Student: The target is a Roadblock/LAMTOR2 domain-containing protein from Actinomycetes.

Target sequence: MAQNPILTELRSLRDQVTGVMETAVATVDGLLVVADTDGARPEVLSALAAATLGLGKRTGAEVGMGDLREVVIRCRGGYVIVYAVGRMGLLAVLADEGLDVPRLHVESRPTVERLDALLTQGSLN

Starting minibinder: MSKEERKELRREFYYSLIGFQVDIMKELAKDEKVRKEAIEFIEALEKGESAEKLVEILKKIYERLEDMGDSDMARDARNIIRAIQLLDEEDNN

Folding the sequences together gives this model.
Amino acid sequence: MAQNPILTELRSLRDQVTGVMETAVATVDGLLVVADTDGARPEVLSALAAATLGLGKRTGAEVGMGDLREVVIRCRGGYVIVYAVGRMGLLAVLADEGLDVPRLHVESRPTVERLDALLTQGSLN
Amino acid sequence: MSKEERKELRREFYYSLIGFQVDIMKELAKDEKVRKEAIEFIEALEKGESAEKLVEILKKIYERLEDMGDSDMARDARNIIRAIQLLDEEDNN
Repeated sequence: MAQNPILTELRSLRDQVTGVMETAVATVDGLLVVADTDGARPEVLSALAAATLGLGKRTGAEVGMGDLREVVIRCRGGYVIVYAVGRMGLLAVLADEGLDVPRLHVESRPTVERLDALLTQGSLN
Repeated sequence: MSKEERKELRREFYYSLIGFQVDIMKELAKDEKVRKEAIEFIEALEKGESAEKLVEILKKIYERLEDMGDSDMARDARNIIRAIQLLDEEDNN
């Protein structure tokens, strides 16, 4: 049975990192590509993650800190973390308070690189 | 915690994130009218105004950003509008 390789990456990330609840890959326009979620509203997360990344990129540009890599929003109940994936994509992570943040940053780097490759292949179609 | 309570907490979380995003738009805005409309949005959100009212305000922000040629921030505003509309659709099912 063929599986969606983007979904496989998302499930692997959830398995490797304690505290990850839901993940989604979307375009920078906020359009959902794939989600790994237990019935949450993946389209809500994809839209808000795109806005998060866009505002983060604007903030980084205004303060002269270089290219944005990720945005971490730490709330009382958990985290929303958004990674830039190439020029056109993003990875959104919803996590609870127990998120192993250092582990996520280690594991997300190769994940983001593989997602970038997958989105580039898909976007040329 | 019941399923209903979990649904409400998740909804409150997303609206808190939306408020945070519009507050960032306010701080980044160079146009005074955009800044004032962002303040109007935040006040409406704090008062518990309807999704329809929130979208109305954010559409004004969106259109102004488009007219100014700030396509990137206009897209952010459009995504926030979509998020509010999707959340409202769940509440009305």

All structures and binding outcomes here are computer predictions, judged by a model's score for the interface, not measurements.

What do the binder replacements R10→N and N79→Y do?

Tutor: That mutant is inferior to the start by the score. Binder position 10 loses its salt bridge to target E22. Y79 trades a hydrogen bond to the backbone of target D29 for another bond to that residue, while binder R75 loses its salt bridge there. Either lost charge pair could matter.

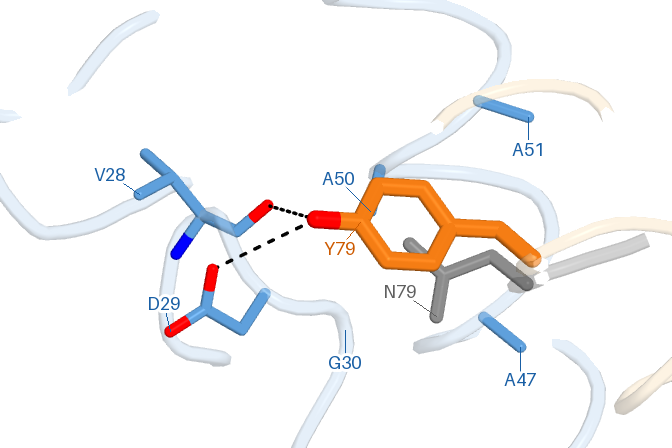
N79→Y near target D29, A50 and A51, with the old side chain gray, the new one orange and target residues blue. Only one of the repeated predictions is pictured each time, with dashes for its possible hydrogen bonds; some don't hold up in repeat predictions, and the text doesn't count them.

Student: What about N79→D with A83→V?

Tutor: It is far inferior, and the model cannot place the binder reliably. Both sites are on binder helix 4. D79 would bring negative charge beside target D29, and branched V83 may crowd target L48, where alanine fits.

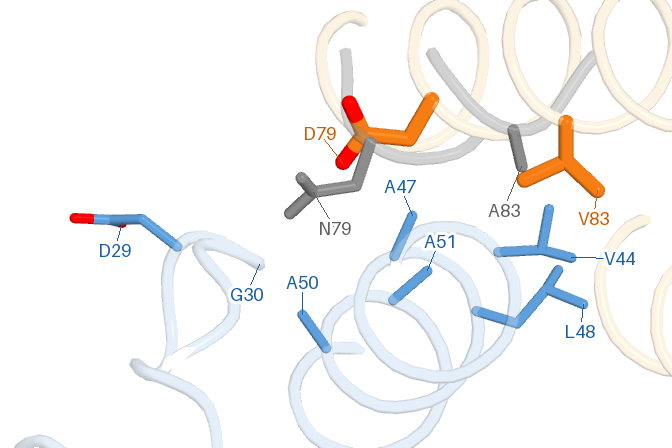
N79→D and A83→V with target D29, A47 and L48.

Student: On helix 1, how do Y14→K, I18→K and Q21→I fare?

Tutor: By the score they are far inferior, with no dependable binding arrangement. Originally Y14 and I18 rest against target L48, and Q21 hydrogen-bonds to its backbone. Lysines probably suit that greasy surface poorly.

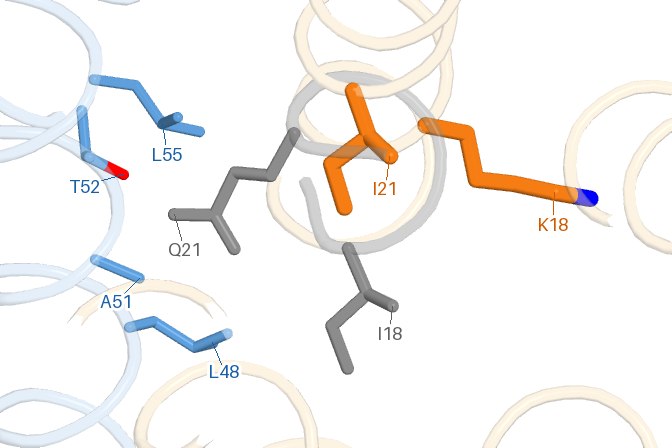
Q21→I and I18→K with target L48, T52 and L55.

Student: And N79→H, R82→E and E90→L?

Tutor: The mutant is inferior. Binder positions 79 and 82 lose their hydrogen bonds to the backbone of target D29 and G30, and L90 touches target R41 without the salt bridge. The histidine's broader contact apparently does not compensate.

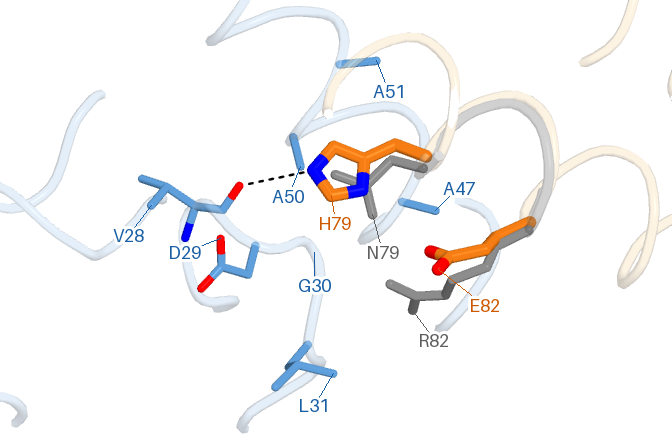
N79→H and R82→E with target D29, G30 and A47.

Student: What happens with D70→G and E90→I?

Tutor: The score is about level, so the start remains the working design. Salt bridges to target R58 and R41 disappear, while binder R6 gains one with target D38. The lost pairs may be dispensable, or offset by the new one.

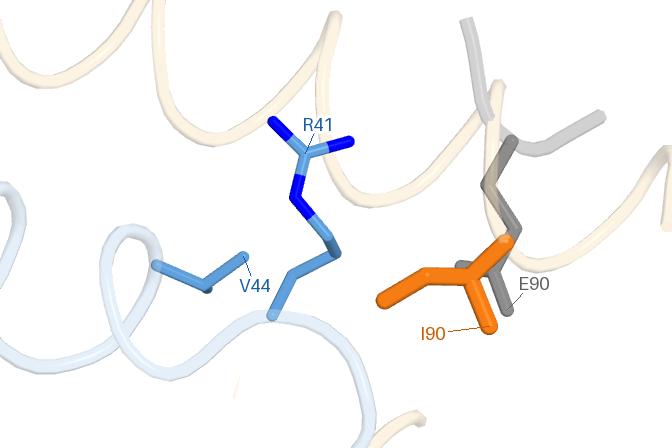
E90→I with target R41 and V44.

Student: How about E4→K and Q21→L?

Tutor: This mutant is superior by the score and becomes the working design. L21, on helix 1, gives up glutamine's hydrogen bonds to target L48 and T52 and lies against target T52 and L55. Leucine plausibly fits this largely nonpolar patch better. Position 4 has no lasting target contact either way, though its effect is not separated.

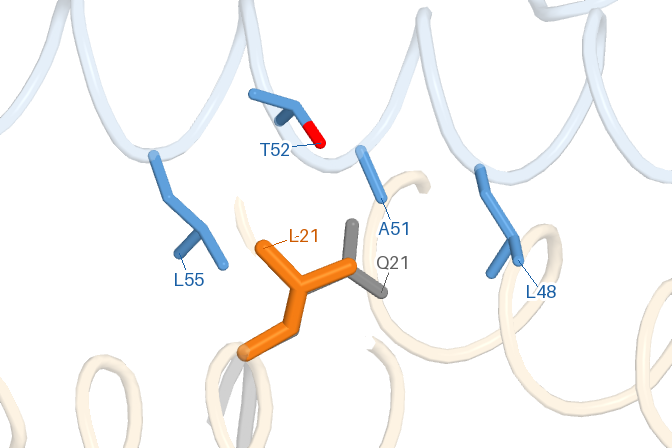
Q21→L with target L48, T52 and L55.

Student: On that background, what do M73→N, D76→E and E90→P give?

Tutor: An inferior mutant. Binder N73 hydrogen-bonds to target R58 but loses methionine's contact with target L55, and E76 leaves target A51. Binder N79 also loses its backbone bond to target D29. P90 bonds to target R41 through its backbone, but proline may strain helix 4.

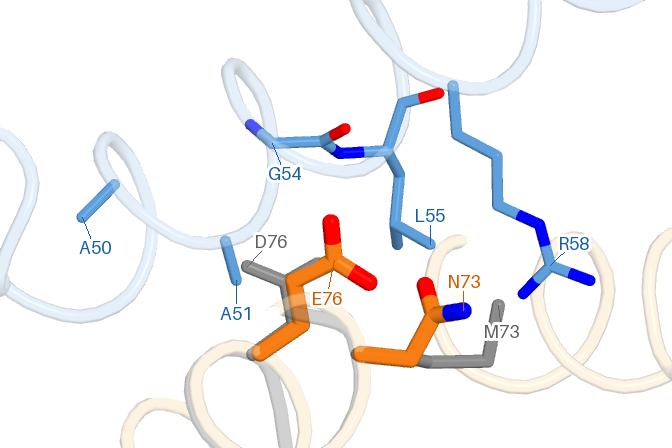
D76→E and M73→N with target G54, L55 and R58.

Student: And E27→G with R75→K?

Tutor: The score hardly moves, and neither is kept. Binder position 27 stays clear of the target, and lysine preserves arginine's salt bridge to target D29, so either positive side chain seems to serve.

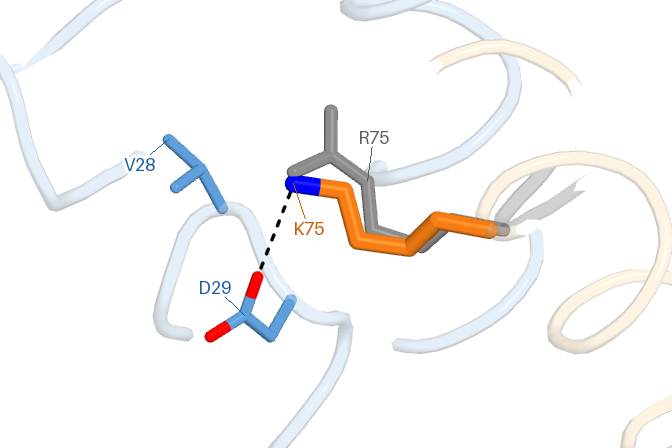
R75→K with target V28 and D29.

Student: What about L17→F and A77→T?

Tutor: It ties with the working design, which stays. Binder F17 keeps target L48 and also reaches target I73 and V80, while position 77 remains outside the interface. The ring seems tolerated, but its extra contact brings no evident gain.

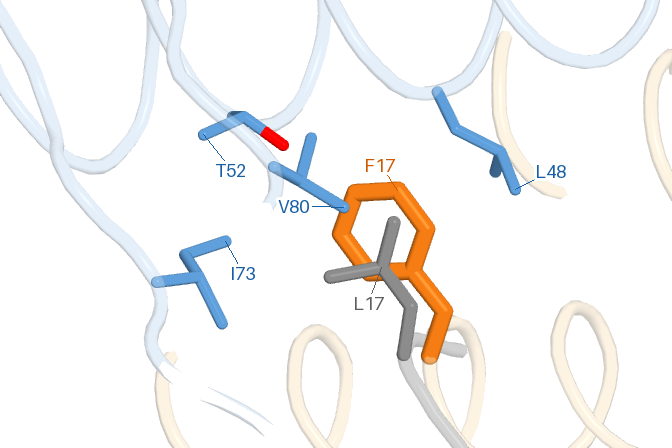
L17→F with target L48, I73 and V80.

Student: How do Y14→S, R78→A and I80→Y compare?

Tutor: They are far inferior by the score. Binder Y14 covers target V44, L45 and L48, a patch serine only grazes. A78 loses a marginal contact with target D29, and Y80 still meets target A51. Uncovering the hydrophobic patch is a likely cost, though bulk at 80 could contribute.

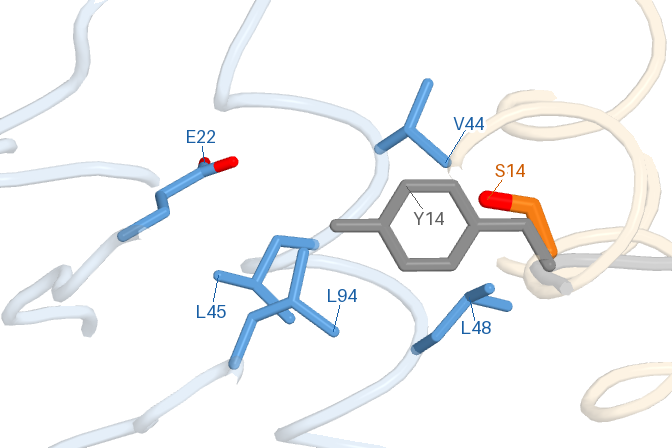
Y14→S with target V44, L45 and L48.

Student: And M73→P with I80→A?

Tutor: The score puts that far below the working design. Binder P73 keeps target R58 but loses L55, and A80 no longer reaches target A51. Binder D70 and D76 lose contacts too, suggesting that proline and the smaller side chain unsettle helix 4.

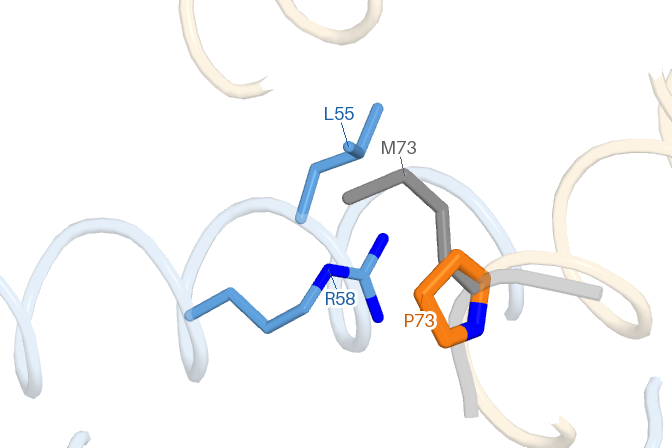
M73→P with target L55 and R58.

Student: What do R75→K, L86→F and E90→L do?

Tutor: They are roughly equal by the score and are not adopted. Binder K75 holds the salt bridge to target D29, F86 adds target R41 to leucine's contacts with E43 and V44, and L90 still touches R41. This edge seems accommodating.

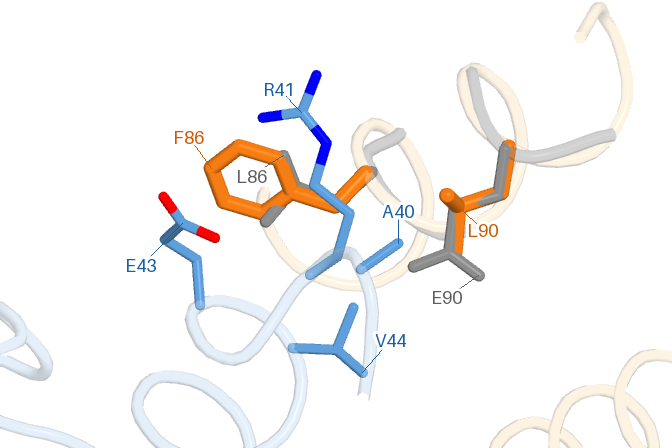
L86→F and E90→L with target R41, E43 and V44.

Student: What about D72→S, L87→Y and E89→R?

Tutor: That combination is inferior. Binder S72 gains a hydrogen bond to target R58, but Y87 only brushes target V44, where leucine sits snugly. R89 loses the salt bridge to target R41, as expected for like charges, and binder N79 loses its backbone bond.

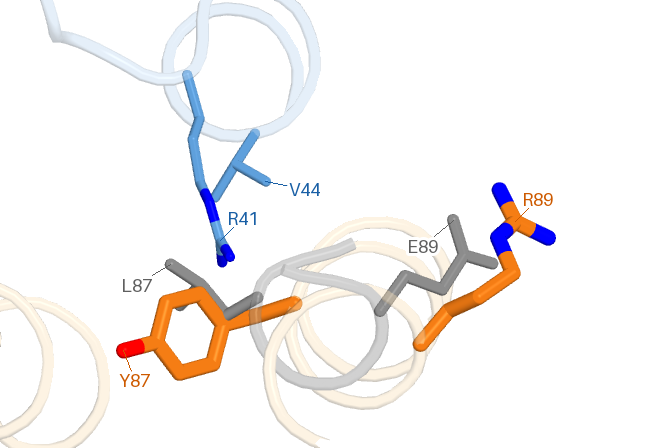
L87→Y and E89→R with target R41 and V44.

Student: And L21→M, N79→R and E90→A?

Tutor: By the score, far inferior. Binder M21 spreads onto target L48 and A51, while A90 nearly loses target R41. R79 bonds to the backbone of target V28 and D29 and forms a salt bridge with D29, which binder R75 loses. The arginines may compete, but the contacts do not explain so large a drop.

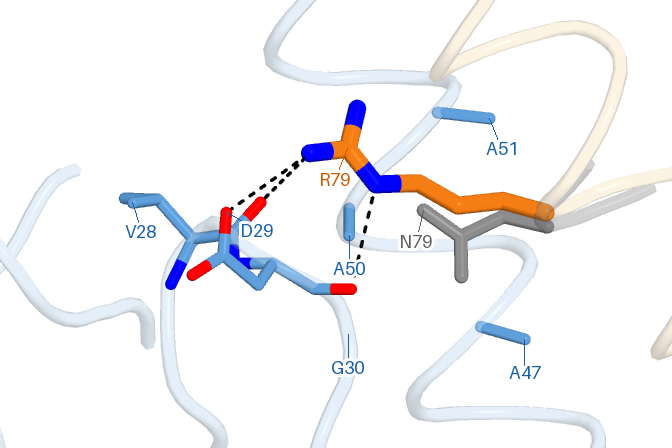
N79→R with target V28, D29 and A47.

Student: How do Y14→F, L21→I and A83→L fare?

Tutor: They are far inferior, with no trustworthy complex predicted. Tyrosine loses its hydroxyl, position 21 branches nearer the backbone, and position 83 grows beside target L48. Isoleucine at 21 and a larger residue at 83 each appear in earlier unplaced mutants, so both are suspects.

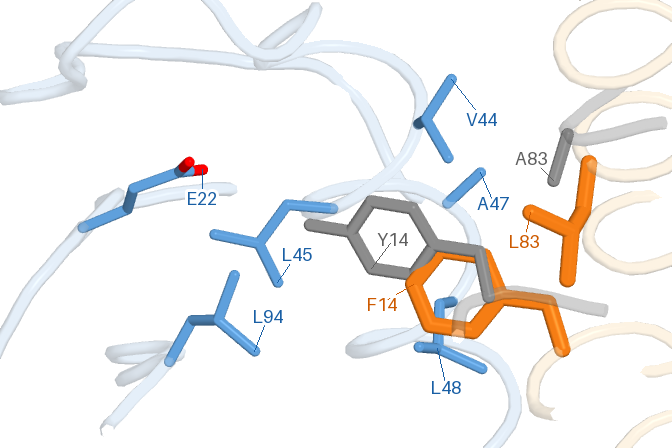
Y14→F and A83→L with target V44, L45 and L48.

Student: What about D72→S with N79→H?

Tutor: It scores as inferior. Binder position 72 only skims target R58 before and after. H79 shifts its backbone hydrogen bond from target D29 to V28, and leaves A47 for A50 and A51. Asparagine's particular fit may matter, although no mutant changes it alone.

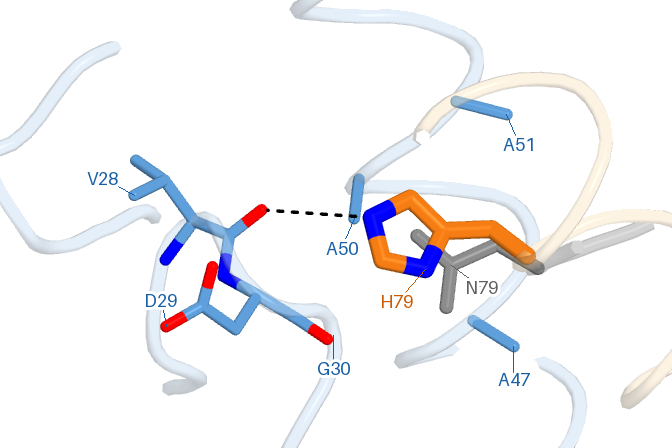
N79→H with target V28, D29 and A50.

Student: And F20→Y, L21→Y and I24→V?

Tutor: That mutant is far inferior. Binder Y20 almost loses target I73, which Y21 now touches while hydrogen-bonding to target T52. V24 retains target L55. The bulky ring at 21 may displace its neighbor from a useful hydrophobic contact.

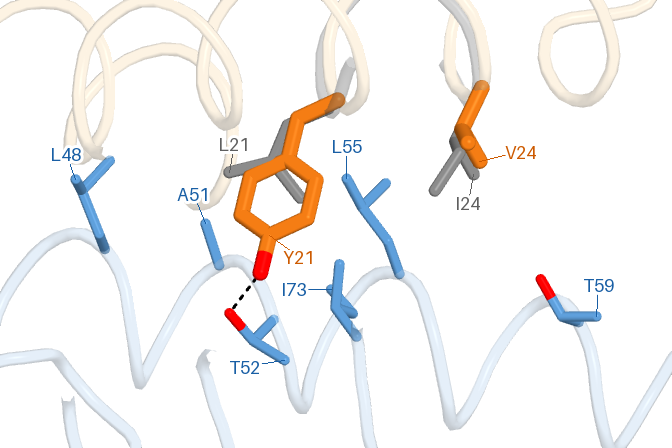
L21→Y and I24→V with target T52, L55 and I73.

Student: What do F13→M, E37→L and R75→K give?

Tutor: A mutant superior by the score, so all are kept. On helix 1, M13 retains target L94 and exchanges V80 for G77, G78 and Y79, while binder L9 and R10 gain contacts nearby. L37 has no lasting target contact, and K75 keeps its salt bridge. Flexible methionine settling against this loop and strand is the likeliest explanation, though it is not isolated.

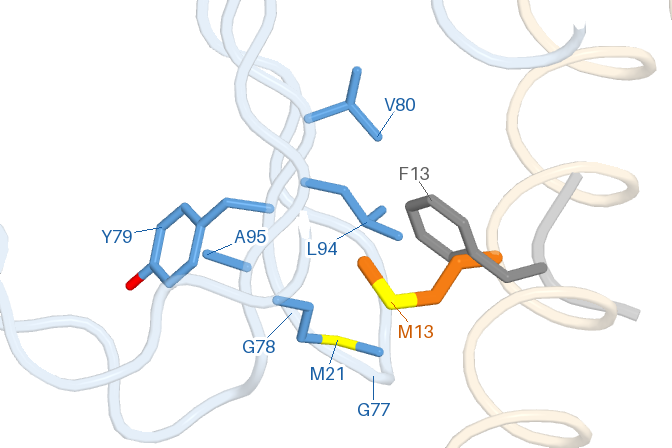
F13→M with target G77, G78, Y79 and L94.

Student: Which design is best overall?

Tutor: That one, carrying E4→K, F13→M, Q21→L, E37→L and R75→K. It is far superior to the start by the score, with a confidently predicted interface.

Final sequence: MSKKERKELRREMYYSLIGFLVDIMKELAKDEKVRKLAIEFIEALEKGESAEKLVEILKKIYERLEDMGDSDMAKDARNIIRAIQLLDEEDNN

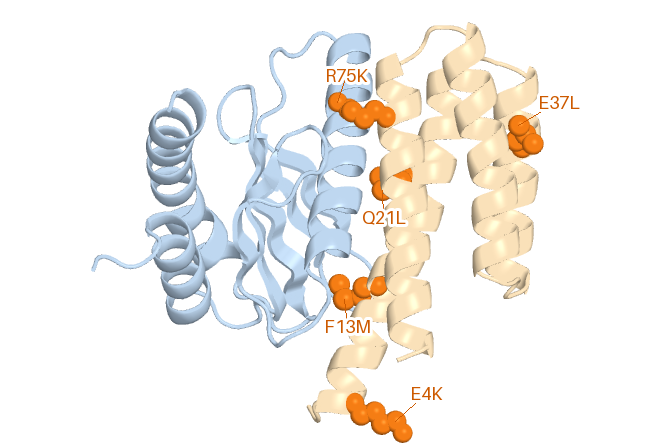
The final complex, with the target pale blue, the binder pale orange and side chains differing from the start as orange spheres.

Student: What does this target want from a binder?

Tutor: The predictions favor hydrophobic cover from helices 1 and 4 over target V44, L48, A51 and L55. That means binder Y14, L17 or F17, I18, L21, I80, a small A83 and L87, with M73 against target L55. Binder F20 meets target I73, and M13 lies by target G77 and L94.

Around that core, they favor binder R10 paired with target E22, N79 bonded to the backbone of target D29, lysine or arginine at 75, and E89 beside target R41. Binder positions 70, 86 and 90 look more forgiving.

They disfavor lysine or serine on the hydrophobic patch, enlarging 83, replacing N79 or I80, isoleucine, methionine or tyrosine at 21, and proline in helix 4. These warnings come from combined replacements, so individual blame is uncertain. Extra contacts alone do not ensure better predicted binding.